An antibody Fv against a Novosphingobium acyl carrier protein

The starting design is an antibody Fv that sits across a largely helical face of an acyl carrier protein from Novosphingobium. All structures and outcomes here are a model's predictions rather than laboratory measurements.

Target: MTVTAQAILSTIAAEAGLDEEALKPDATLEELDISSLDLASAVFALEDNFGIEVEPSDIDRSFTVSRLIDHVMSLADK

Starting design: VH: EVQLEESGPELVKPGASVKISCKASGYTSSTRAINWLRQKPGQGLEWIGWVIRNYPGYNEKFKDKATLTADTSSSIVYMHLSSLTSDDNAVYFCTRGERNNAGAYWGEGTLLTVSS VL: DILMTQTPLSLPVSLGDQASISCRSSQSLDTSNGYSNLEWYLQKPGQSPTLLIYKASNRFSGVPDRFSGSGSGTDFTLKISRVEAEDLGVYYCFQNSDTSFTFGAGTKLEVK

Predicted starting complex, target first:
Amino acid sequence: MTVTAQAILSTIAAEAGLDEEALKPDATLEELDISSLDLASAVFALEDNFGIEVEPSDIDRSFTVSRLIDHVMSLADK
Amino acid sequence: EVQLEESGPELVKPGASVKISCKASGYTSSTRAINWLRQKPGQGLEWIGWVIRNYPGYNEKFKDKATLTADTSSSIVYMHLSSLTSDDNAVYFCTRGERNNAGAYWGEGTLLTVSS
Amino acid sequence: DILMTQTPLSLPVSLGDQASISCRSSQSLDTSNGYSNLEWYLQKPGQSPTLLIYKASNRFSGVPDRFSGSGSGTDFTLKISRVEAEDLGVYYCFQNSDTSFTFGAGTKLEVK
């Protein structure tokens, strides 16, 4: 399965219970009211969907949506 | 369909410890947390903590009482309760939510009795 | 921690009556996404609690339409348009913001 920015966005939206349109690239996860627990759920869904290993301590709610997507994309390129 | 199966009732002596289990079945994987709660006789619900994969989070009130762990390969979550007193007499529930809720699925509860 | 205050604590009704239960939080439960992090649960005698309402106003699957949730900010209400015997029990509101969760003390719905 090819990892794309859109596929990552869709996974995050699904796990956070948000419409994809709400996930503005420049918004932080905190500004979007994505809880730490929803973020953890999303990280693990990304691992399961894309077969990558995401270090939870490398991510926090201060990330923007675009930064999170870039981080996950960088892990998938390895 | 998703089911949460808790371990059976426990009768223990003061000062002992107990380990209660919650086994999820009925689907292949979930990234949602399992929450633990308690309900003392005749009282309301209190949230104890959650565990997602092997990462726990705790209500500050229960940090020194409960330890939450998981065996992700068997879909079993455990709650270890230490230094038990009669104040710990309660039914203990596990729950798991869906993406939009915290408690779509509930175990039947585990009765813990700490005898004097 | 977010405190959750339910009123009344006991609500005696006749079957067929409308019932209304209030829940107030010490902080806003609203999100910037148009949802509130509030759920309602019913615990019937001798049973585990069951989910009725999530995100303040959405009925969970299988919940009859006589149950409705409303409210925002710090003030939330559960209404039962016509109480049936199977609706008797204790109702809890619950906030699930971030990683620290809180239940209200409960409202016992009982026949007077």

Numbering is sequential along each chain. Heavy-chain T31, I52, R53 and Y55 gather around target F44, while heavy-chain W50 and light-chain F101 cover target L37. Beside this hydrophobic patch, heavy-chain R32 forms salt bridges with target E15 and D38, and heavy-chain R53 with target D48. Light-chain CDR1 meets target residues 31 to 33, and light-chain D98 hydrogen-bonds to the backbone and side chain of target S36.

The first mutant changes light-chain T to S at position 31 and D to S at position 98, and is a poorer predicted binder. Light-chain S31 only grazes target D33, where threonine rested, and S98 gives up the hydrogen bonds to target S36. Either loss could matter.

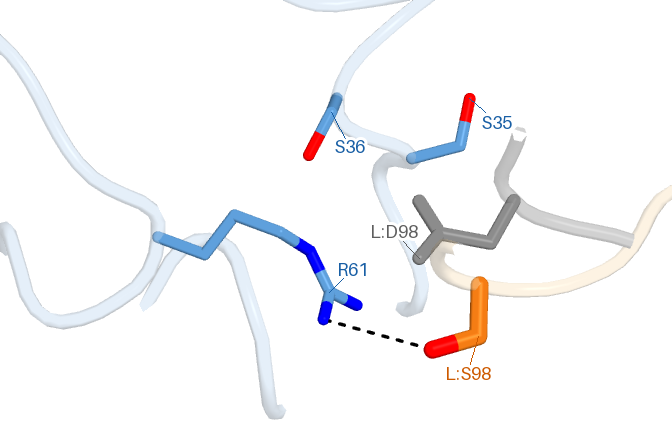
Light-chain D to S at position 98 near target S35, S36 and R61, with the old side chain gray, the new one orange and the target blue. In every panel, a dashed line is a polar contact in that particular model; the discussion ignores those that don't recur across predictions.

With heavy-chain Y to D at position 55 and light-chain Y to S at position 35, predicted affinity is about unchanged. The aspartate loses most of the ring's contact with target F44 and P56, while the serine just brushes target D33. A new salt bridge from light-chain K55 to target D33 may compensate. The starting design remains the running best.

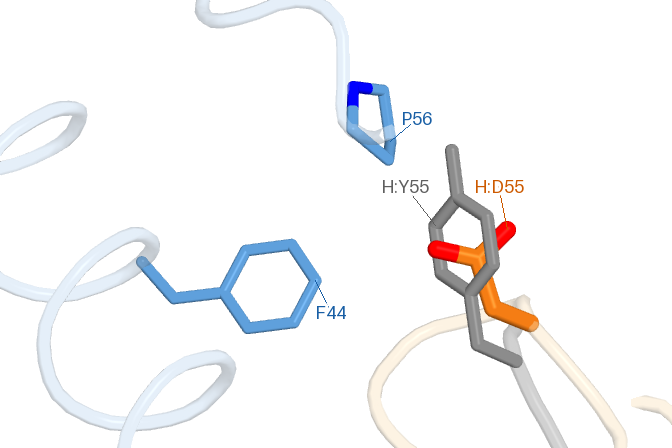
Heavy-chain Y to D at position 55, beside target F44 and P56.

Changing light-chain D to Q at position 98 and T to D at position 99 raises predicted affinity. The hydrogen bonds to target S36 pass to light-chain D99, where threonine merely touched, and Q98 bonds through its backbone to target D33. Heavy-chain W50 also gains contact with target S36 and A40. The carboxylate may simply be better placed one residue along. Both changes enter the running best.

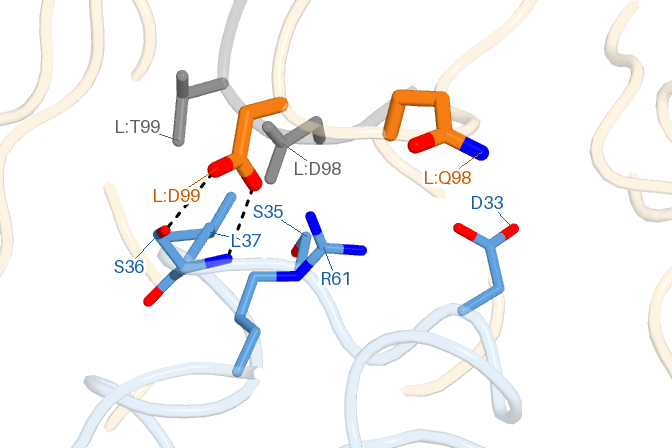
Light-chain D to Q at position 98 and T to D at position 99, with target D33, S36 and R61.

Light-chain D to N at position 99 with F to N at position 101 comes out behind in the prediction. Light-chain N99 holds the hydroxyl of target S36 but not its backbone, and the small, polar N101 loses the ring's contact with target L37.

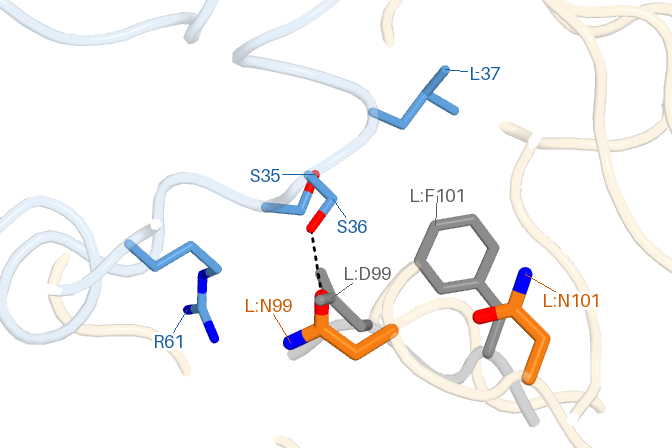
Light-chain D to N at position 99 and F to N at position 101, near target S36 and L37.

Heavy-chain R to G at position 53 with light-chain Q to L at position 98 is expected to be a much weaker binder. Glycine has no side chain to lie along target F44 or pair with D48, and the leucine loses the backbone bond to target D33. Loosening both chains at once may explain the size of the drop.

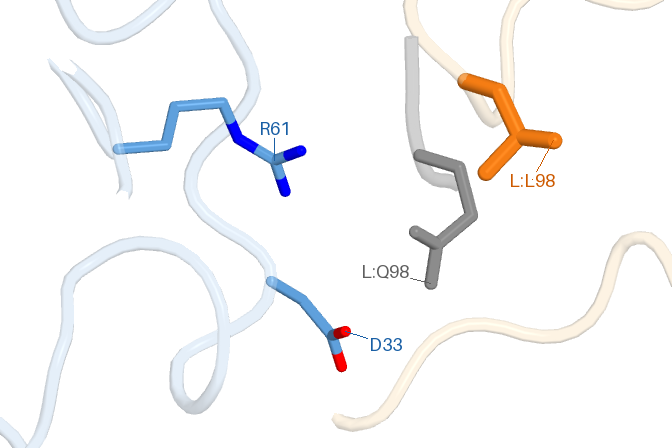
Light-chain Q to L at position 98, with target D33 and R61.

Heavy-chain I to V at position 52 with light-chain D to E at position 99 is a better predicted binder. Valine lets go of target S41 but still meets A40 and F44. Glutamate keeps the bonds to target S36 and adds a salt bridge to R61, a plausible source of the gain, though neither change is tested alone. Both are carried forward.

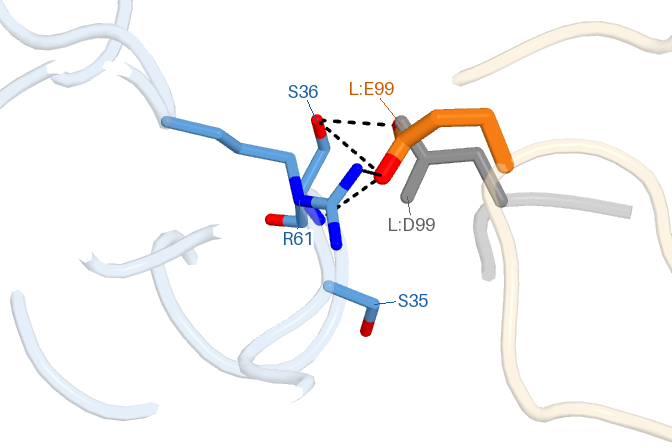
Light-chain D to E at position 99, with target S35, S36 and R61.

Changing heavy-chain A to L at position 33 and Y to L at position 55 makes binding far less likely, by the model. The alanine sat against target L37 and the tyrosine across target A40, F44 and P56. The mutant cannot be placed reliably, so there are no new contacts to explain the result.

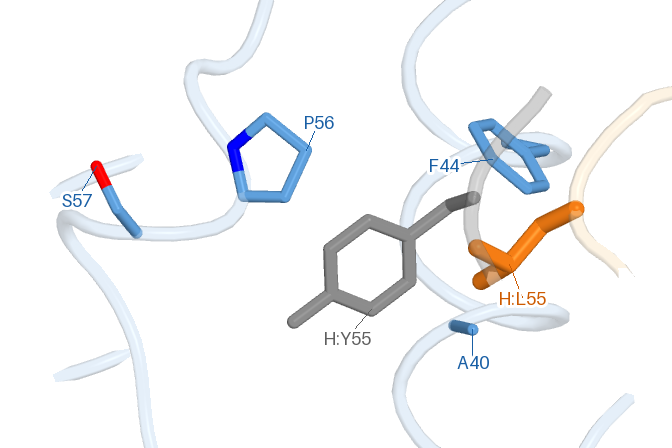
Heavy-chain Y to L at position 55, with target A40, F44 and P56.

With light-chain S to R at position 32 and E to P at position 99, predicted affinity falls sharply. No dependable arrangement of the complex emerges. The serine hardly reached the target, so suspicion falls on proline, which cannot reproduce glutamate's bonds to target S36 and R61, although a bulky arginine could also interfere.

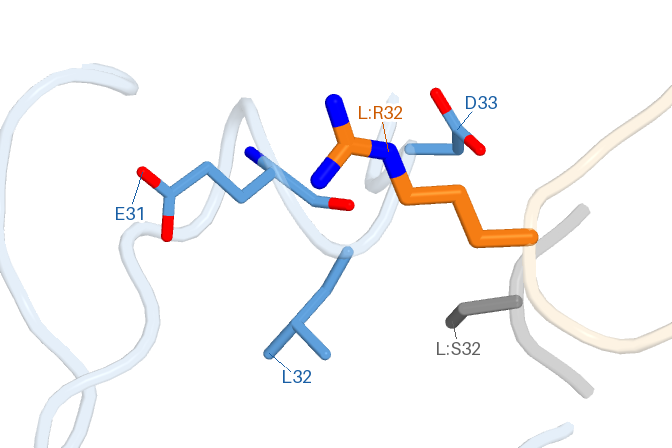
Light-chain S to R at position 32, near target E31, L32 and D33.

Heavy-chain Y to I at position 55 with light-chain F to L at position 101 is a much poorer predicted binder. Isoleucine keeps target F44 but loses A40 and P56, and leucine fails to hold target L37. Both remain hydrophobic, which suggests that the reach and shape of the rings count too.

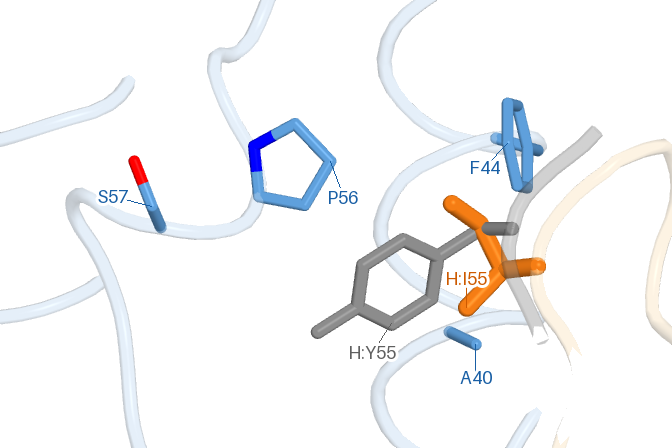
Heavy-chain Y to I at position 55, with target A40, F44 and P56.

Heavy-chain R to H at position 32 with light-chain F to M at position 101 lowers predicted affinity. Histidine, shorter and mostly neutral, loses the salt bridge to target E15, and methionine only skims target L37, where the phenyl ring rested.

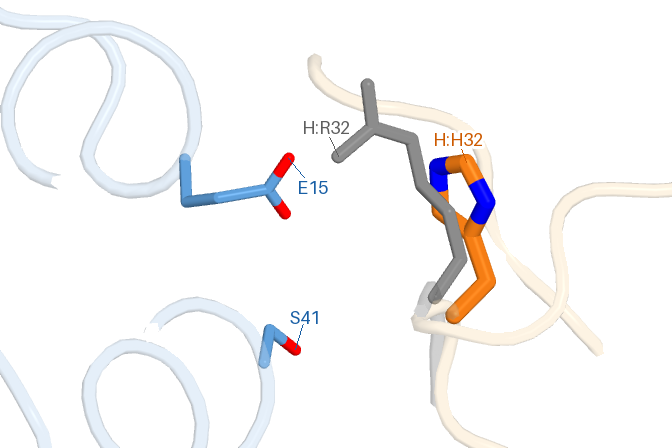
Heavy-chain R to H at position 32, near target E15 and S41.

Heavy-chain Y to R at position 55 with light-chain N to Y at position 33 comes out far behind in the prediction. The Fv sits differently: the arginine keeps target F44 and pairs with E47 and D48, while the light-chain residue leaves target L18 for E30 and D33. These new contacts apparently do not repay the loss of the old fit.

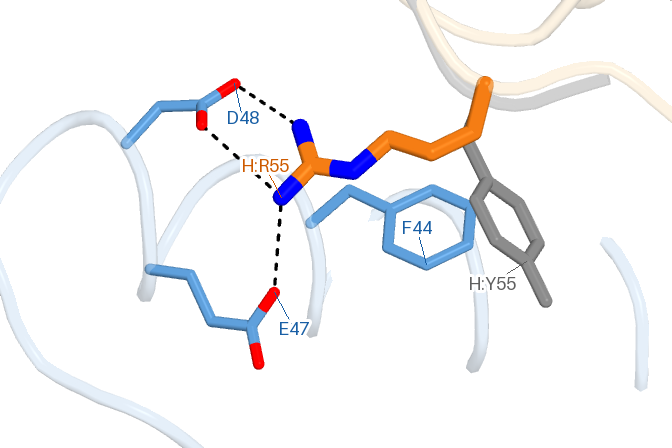
Heavy-chain Y to R at position 55 near target F44, E47 and D48, with the old binder laid onto the new pose.

Changing heavy-chain R to N at position 32 and Y to M at position 55 is expected to give a weaker binder. Methionine covers the same target residues as tyrosine, whereas asparagine loses the pairing with target E15. As with histidine earlier, the missing salt bridge is a likely contributor.

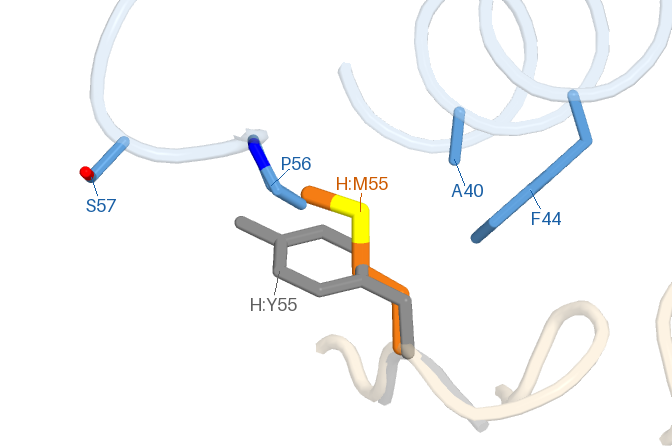
Heavy-chain Y to M at position 55, with target A40, F44 and P56.

Heavy-chain Y to E at position 55 with light-chain S to G at position 32 is less likely to bind, by the model. Glycine removes only a marginal contact. Glutamate keeps target F44 but leaves A40 and P56, perhaps because a charged side chain covers that nonpolar surface poorly.

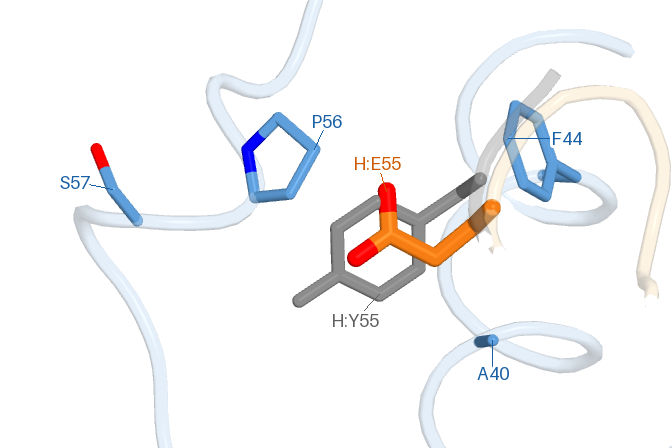
Heavy-chain Y to E at position 55, with target A40, F44 and P56.

Heavy-chain Y to R at position 55 with light-chain K to R at position 55 comes out about level in the prediction. The Fv again reorients, with heavy-chain R55 bridging to target E47 and D48. Light-chain R55 pairs with target D33, where lysine only grazed G17. The contrast with the earlier heavy-chain R55 mutant suggests that the partner change matters greatly. Neither change is kept.

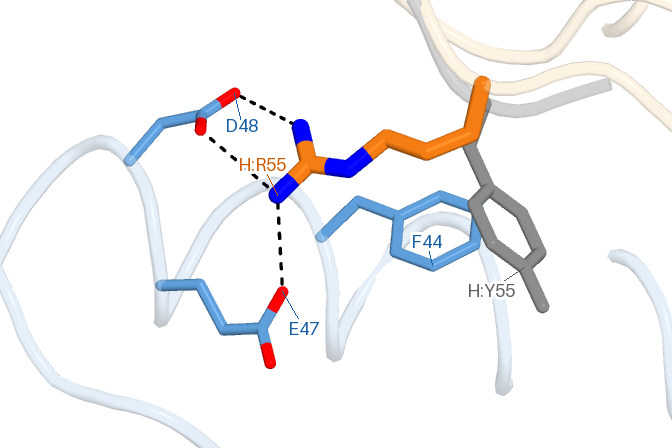
Heavy-chain Y to R at position 55 beside target F44, E47 and D48, with the old binder superposed on the new pose.

With heavy-chain V to P at position 52 and light-chain K to E at position 55, predicted affinity falls steeply. The model finds no convincing placement. Proline might distort the loop where valine met target A40 and F44, and glutamate might be repelled by this acidic face, but both ideas are conjecture.

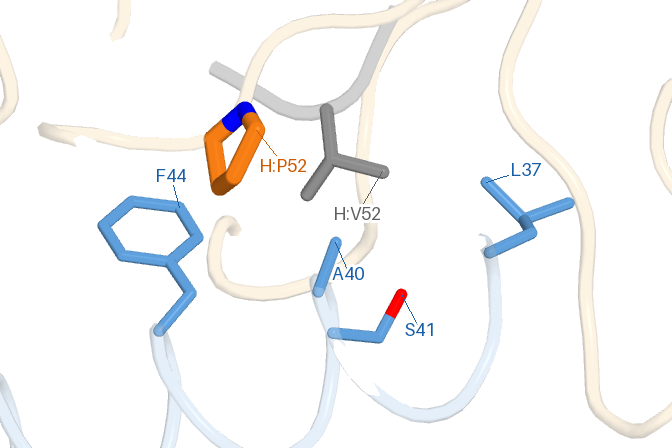
Heavy-chain V to P at position 52, with target L37, A40, S41 and F44.

Heavy-chain R to I at position 99 with light-chain E to D at position 99 is expected to be a stronger binder. The arginine had no lasting contact, whereas isoleucine leans on target E15. Aspartate keeps the bonds to target S36 and R61 and also touches S35, while light-chain N37, S97 and Q98 gain hydrogen bonds to target D33. The shorter acid may draw the light chain closer, though the changes cannot be separated. Both join the running best.

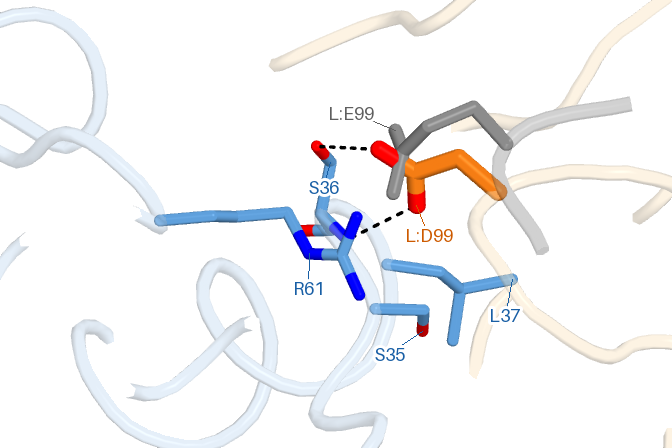
Light-chain E to D at position 99, with target S35, S36 and R61.

Changing heavy-chain T to V at position 31 and V to G at position 52 gives a far poorer predicted binder. Heavy-chain V31 still touches target F44 and A45, but lacks the hydroxyl for E15 and loses the backbone bond to S41. Glycine scarcely reaches target F44. The Fv slides, making new contacts near target S41 but parting heavy-chain R53 from target D48 and heavy-chain Y55 from target F44.

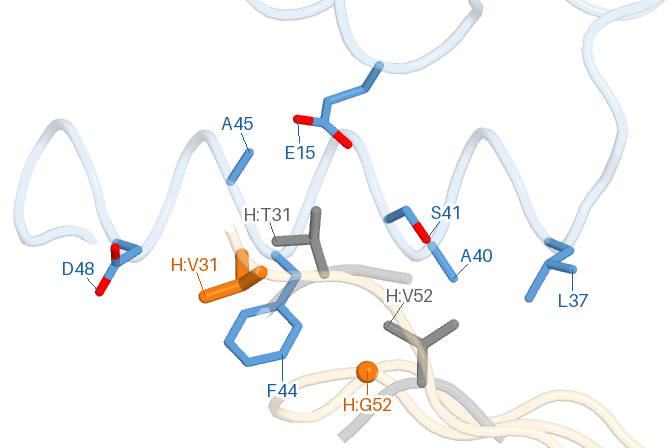
Heavy-chain T to V at position 31 and V to G at position 52, with target E15, A40, S41 and F44.

The best design overall carries heavy-chain I to V at position 52 and R to I at position 99, with light-chain D to Q at position 98 and T to D at position 99. It is a far better predicted binder than the start, and its interface is modelled with confidence.

Final design: VH: EVQLEESGPELVKPGASVKISCKASGYTSSTRAINWLRQKPGQGLEWIGWVVRNYPGYNEKFKDKATLTADTSSSIVYMHLSSLTSDDNAVYFCTRGEINNAGAYWGEGTLLTVSS VL: DILMTQTPLSLPVSLGDQASISCRSSQSLDTSNGYSNLEWYLQKPGQSPTLLIYKASNRFSGVPDRFSGSGSGTDFTLKISRVEAEDLGVYYCFQNSQDSFTFGAGTKLEVK

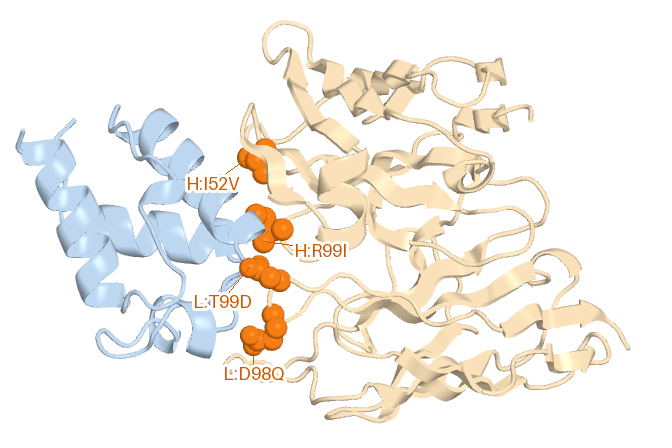
The whole final complex, with the target pale blue, the binder pale orange and the side chains that differ from the start as orange spheres.

Allowing that the changes all come in pairs, the predictions favor a well-covered hydrophobic center with polar anchors around it. Target A40 and F44 suit a branched hydrophobe at heavy-chain 52 and a tyrosine at heavy-chain 55, where no mutant comes out ahead, although aspartate and arginine can each break even with a suitable partner. Target L37 suits heavy-chain A33 and W50 and the ring of light-chain F101.

Around that center, the model favors heavy-chain T31 and R32 facing target E15, with heavy-chain I99 alongside, and heavy-chain R53 facing target D48. It prefers an acid at light-chain 99 for target S36 and R61, with light-chain N37, S97 and Q98 hydrogen-bonding to target D33. The predictions argue against glycine or proline at the contact positions tested, against replacing light-chain F101 with a smaller side chain, and against giving up the arginines that meet the target's acids.